Interviewer: What surface of the target does the binder cover?

Designer: It covers a patch of strands and neighbouring loops on a membrane protein from Sulfurifustis variabilis, mixing hydrophobic and charged side chains. All structures and binding outcomes here are computer predictions, not measurements.

Interviewer: The target sequence is: MRAAFLAVLAALAAGGCAHTTTPDASALPETERRLAAAREEAAAREARELLALERELTPLERAWGIKLLGIRLTAGGYALDFRYKVLDPRKAAPLVQRRFSPVPYVIVERTGAKLGVPFTEKAGSLRSSVTTAEQIRRGRNYTALFANPGKHARAGDRVTVAFGGFRAERLIVQ

The starting binder, our first template, is: MEEKLKEFQKEFKPSFKEFLRDFYRNNNDDYDDDDDDDDDDPDDPDDEEEFEKYKEEVFEEFFEQIKDYIIDHLKENQ

Predicted starting complex, target first:
């Protein structure tokens, strides 16, 4: 049929170095340009990291638009800190949006204990929540704290974290 | 027993406050979540003091909810 079309793009081999230096009265603008460039580089790194995470998701993580970051002992072992990163805010809304997010709990497989999120008058329920879906940020880490009052969960234990229909099983307490 | 409870408070309060900082940011992201006024938030020492007081109050409420379990644990393991 057709011979391979040779499309040789003249890539800018030196495209990364096309800026001019003006050292005199422009020192403040130079500082602002350096800060702006640093922010752009950080944003590009973050975007690449998020894409890499999205390629490695489990079926549960993909269905809910999150990356599990784990569950860790804190507060002298009297609390568990569960964290997750949102990759798709629309899919993650049931975990974070206050109107839809059910009361979460942890089941400790070894003991059968059911651990809940503490409520305080000052801060309410100690778990991340937002009012509207537009407040859910892609790439942001969200948290929920679970009271571990009898130290039922210990490092190395297997637990299940549940938010209504979301159910992350066999997580290892760090 | 009171001294042991104070030791526990000193020991785990810092990690609990770290959680609160992240929690507070996520729950109060209604207006602006850029955090790009970090250099312009020079900032109000009263804001820092007020946030520290908030963290102390939330920690105290949490601690009161688990204090009896800590006491029972200490009695069993002494």

What does swapping D to Q at position 33 do?

Designer: This binder loop residue forms salt bridges with the target's R137 and R140. Predicted binding holds level. Glutamine only grazes R137, so those bridges seem dispensable.

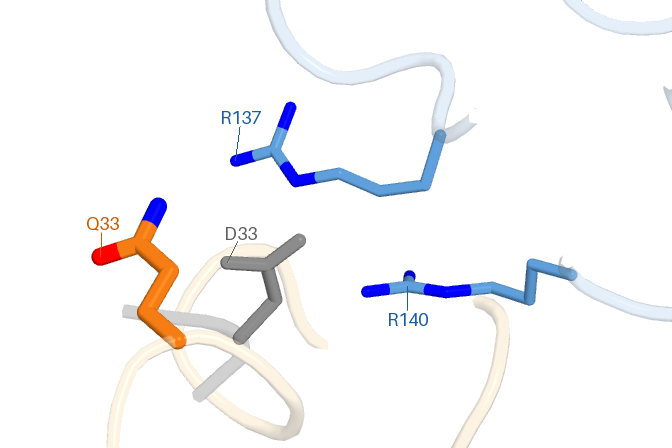
D to Q at 33, with the old side chain gray, the new one orange, and target residues R137 and R140 blue. In every panel, a dashed line is a polar contact in that particular model; a bond that most other predictions lack is treated as absent in the text.

Interviewer: And F to S at position 62?

Designer: F62, in the binder's second helix, rests against the target's A75, A79 and P118. The swap brings a large predicted loss. Serine hydrogen-bonds to target T120, the binder repositions, and its F19 leaves target L126 and T143. Serine is probably too small and polar to replace the ring.

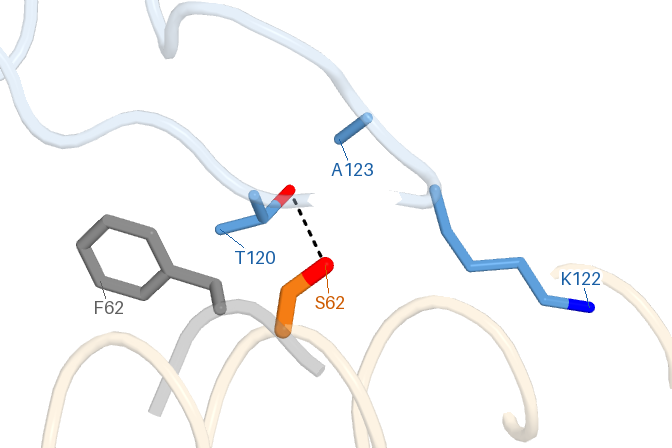
F to S at 62 near target T120, K122 and A123, with the old binder overlaid on the new pose.

Interviewer: What about E to Q at position 61?

Designer: E61, in the same helix, touches target T120 and E121 and hydrogen-bonds to the E121 backbone. The prediction hardly moves. Glutamine keeps these contacts and adds a bond to the target's K122 backbone, suggesting the charge is unnecessary.

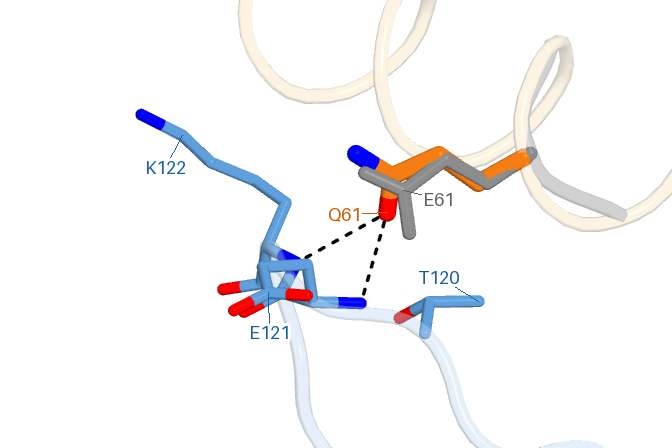
E to Q at 61, beside target T120, E121 and K122.

Interviewer: How does I to R at position 70 fare?

Designer: I70, further along that helix, leans on target Y78. This candidate suffers a large predicted loss. Arginine finds no lasting partner, and the binder settles differently. A charged, flexible chain likely makes a poor substitute for hydrophobic contact with the ring.

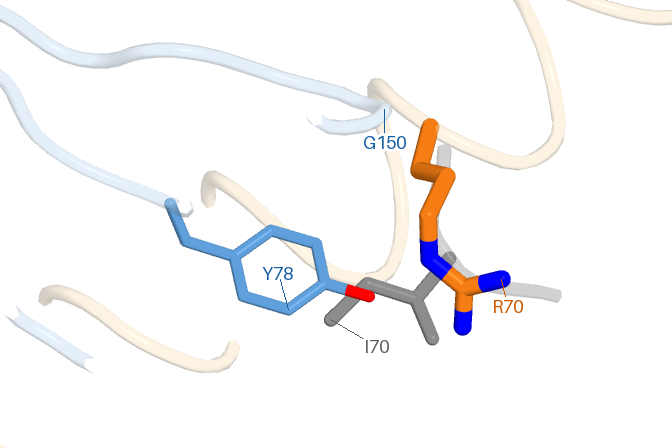
I to R at 70 near target Y78 and G150, with the old binder overlaid on the new pose.

Interviewer: Q to M at position 65?

Designer: Q65, also in the second helix, hydrogen-bonds to the backbone of target F119. There is no clear predicted gain or loss. Methionine lies against target P118 instead, perhaps making up for the missing bond.

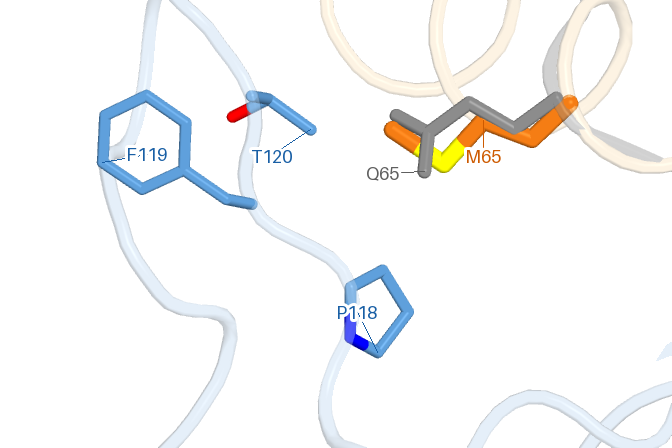
Q to M at 65, with target P118, F119 and T120.

Interviewer: What happens with F to I at position 62?

Designer: The template still has its ring against target A75, A79 and P118. The predicted loss is large. No reliable binding arrangement emerges, so I can't describe new contacts. Since both serine and isoleucine lose, hydrophobicity alone seems insufficient; size or shape may matter.

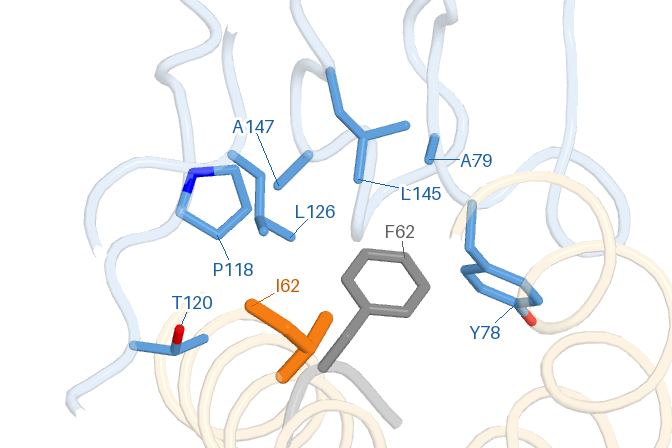
F to I at 62, among target Y78, A79, P118, T120, L126, L145 and A147.

Interviewer: And V to I at position 58?

Designer: V58, in the second helix, nestles against target K122, A123 and L126. The result is a predicted loss. Isoleucine keeps the first two contacts but misses L126, and binder Y54 parts from A123. The extra carbon may crowd a snug site.

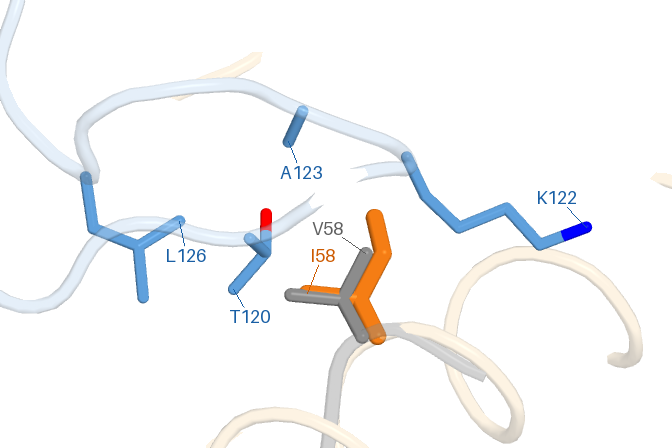
V to I at 58, with target T120, K122, A123 and L126.

Interviewer: E to D at position 57?

Designer: The binder's E57 forms a salt bridge with target K122. Predicted binding is essentially unchanged. Aspartate, though shorter, still makes the bridge.

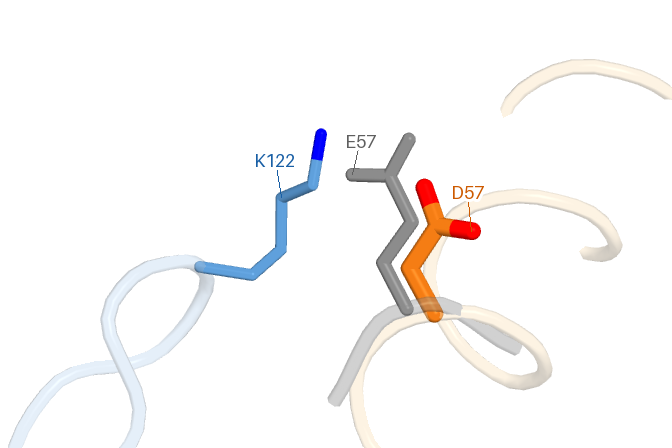
E to D at 57, beside target K122.

Interviewer: How about F to Y at position 62?

Designer: Again we start from phenylalanine against target A75, A79 and P118. This candidate is predicted to match the template, which stays. Tyrosine touches target A79, P118 and A147 and hydrogen-bonds to the Y78 backbone. Taken together, the three swaps suggest this site needs an aromatic ring.

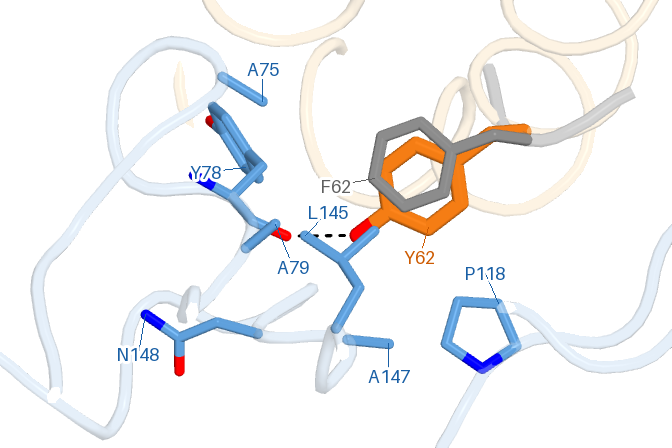
F to Y at 62, among target A75, Y78, A79, P118, L145, A147 and N148.

Interviewer: What does E to A at position 57 do?

Designer: It removes the acid paired with target K122. The prediction stays about even. Alanine still touches K122 without a salt bridge, so that pairing apparently contributes little.

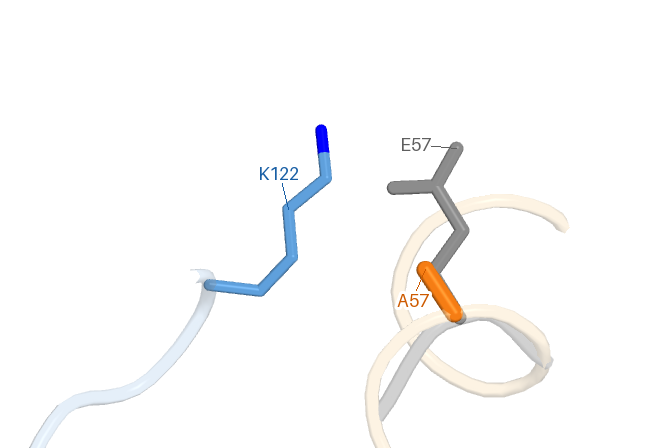
E to A at 57 near target K122, with the old binder overlaid on the new pose.

Interviewer: And F to L at position 19?

Designer: F19, in the binder's first helix, covers target L126, T143 and L145. A large predicted loss follows. Leucine contacts target T74 instead, and binder S15 loses its side-chain partner, that same T74. Leucine probably cannot span the patch as the ring does.

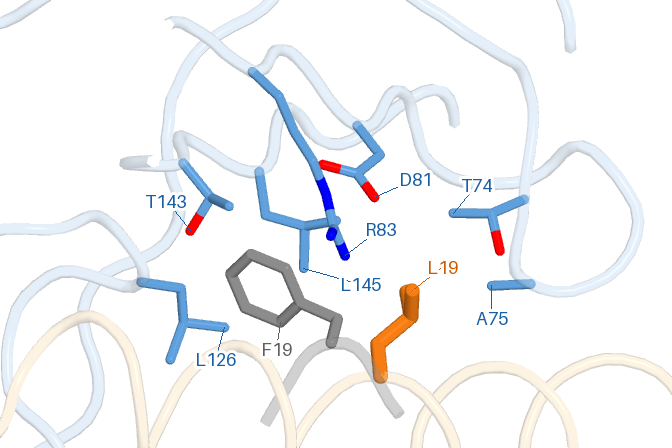
F to L at 19, with target T74, A75, D81, R83, L126, T143 and L145.

Interviewer: H to D at position 73?

Designer: H73, late in the second helix, just brushes target Y78. This gives a predicted gain and becomes the template. Aspartate sits against Y78 and hydrogen-bonds to it, plausibly securing this end of the helix. The first helix adjusts too: F8 meets target A75, R25 and N26 meet target R140, and S15 loses its hydrogen bonds. The new bond may therefore be only part of the explanation.

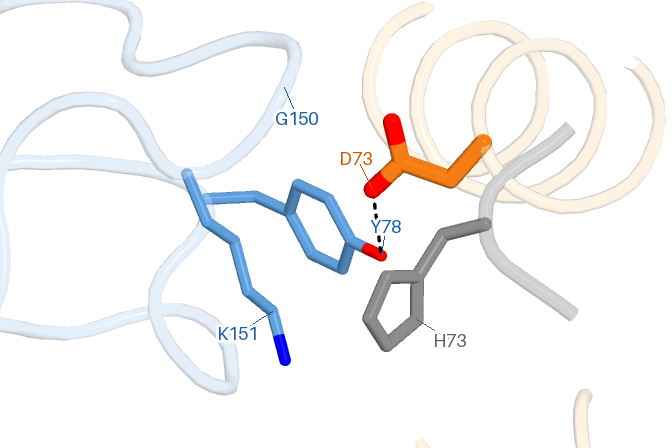
H to D at 73, with target Y78, G150 and K151.

Interviewer: What about F to K at position 8?

Designer: In the new template, F8 in the first helix lies on target A75 and G76. The swap yields a predicted gain, and we carry it forward alongside D73. Lysine makes no consistent target contact, but binder F12 now reaches target G76 and Y78, and S15 regains its bond to T74. Removing the ring may let those neighbours seat better.

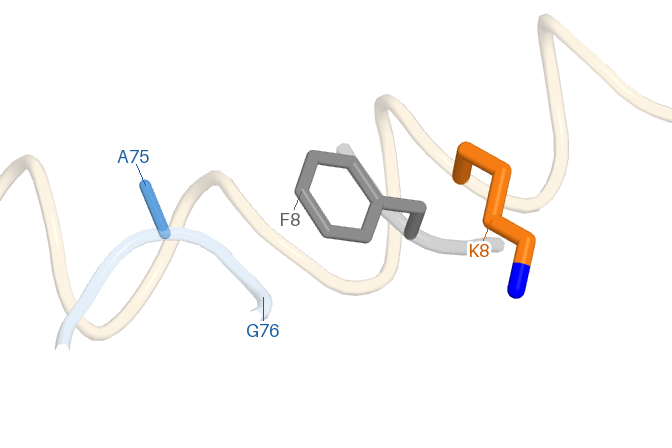
F to K at 8, near target A75 and G76.

Interviewer: D to W at position 33?

Designer: In this template, the loop's D33 no longer holds on to the target. The predicted effect is negligible. Tryptophan finds no stable contact either, so its bulk seems to go unused.

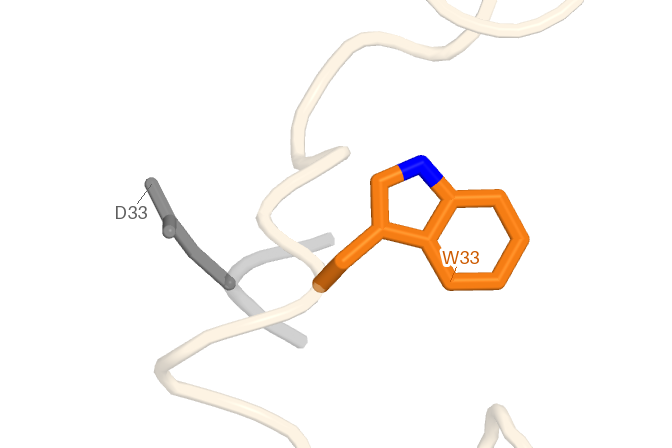
D to W at 33, with the old binder overlaid on the new pose and no target residue close enough to draw.

Interviewer: How does Q to M at position 65 fare on this template?

Designer: Q65 still bonds to the backbone of target F119. Once more, predicted binding is about the same. Methionine touches target P118 and T120, apparently an even trade of polar for hydrophobic contact.

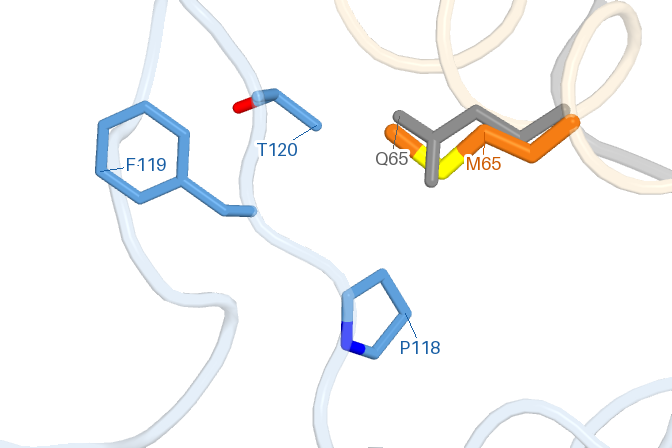
Q to M at 65 on the updated template, with target P118, F119 and T120.

Interviewer: And D to N at position 22?

Designer: D22, in the first helix, forms a salt bridge with target R83. The candidate ties with the template in the prediction. Asparagine only skims target R83 and T143, but binder E18 takes up a bridge to R83, which may compensate.

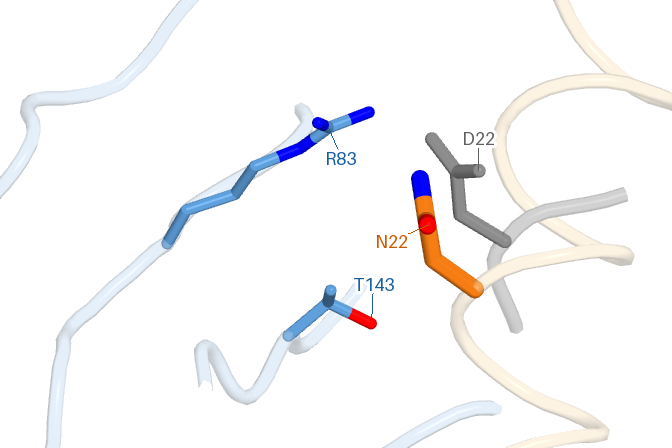
D to N at 22, beside target R83 and T143.

Interviewer: R to N at position 25?

Designer: The binder's R25, in the first helix, puts a positive charge near target R140. No real predicted change results. Asparagine removes the like-charge pairing and scarcely reaches R140, so any repulsion was probably mild.

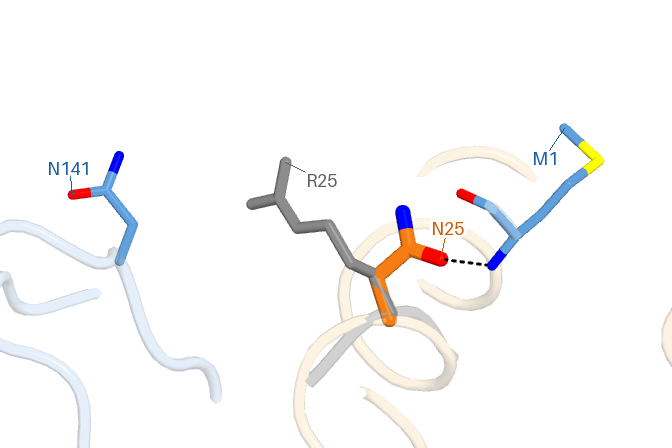
R to N at 25, with target M1 and N141.

Interviewer: Which design comes out best overall?

Designer: The template carrying H to D at position 73 and F to K at position 8. It shows a large predicted gain over the start, with a confidently modelled interface. Its sequence is: MEEKLKEKQKEFKPSFKEFLRDFYRNNNDDYDDDDDDDDDDPDDPDDEEEFEKYKEEVFEEFFEQIKDYIIDDLKENQ

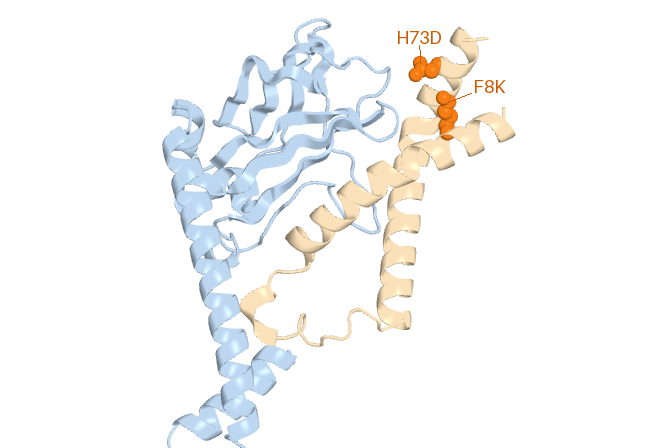
The final complex, with the target pale blue, the binder pale orange, and side chains that differ from the start as orange spheres.

Interviewer: So what does this target want from a binder?

Designer: The predictions favor a hydrophobic core spread over two helices. That means phenylalanine at 19 over target L126, T143 and L145, phenylalanine or tyrosine at 62 by target A79 and P118, compact valine at 58, and isoleucine at 70 against target Y78. Binder F12, F16 and F23 add to this surface, though no swap tests them.

At the edges, the predictions favor aspartate at 73, bonding to target Y78, and lysine over phenylalanine at 8. Binder positions 22, 25, 33, 57, 61 and 65 tolerate the swaps tried, and no single salt bridge tested looks essential. Avoid replacing the rings at 19 or 62 with smaller side chains, enlarging 58, or putting arginine at 70.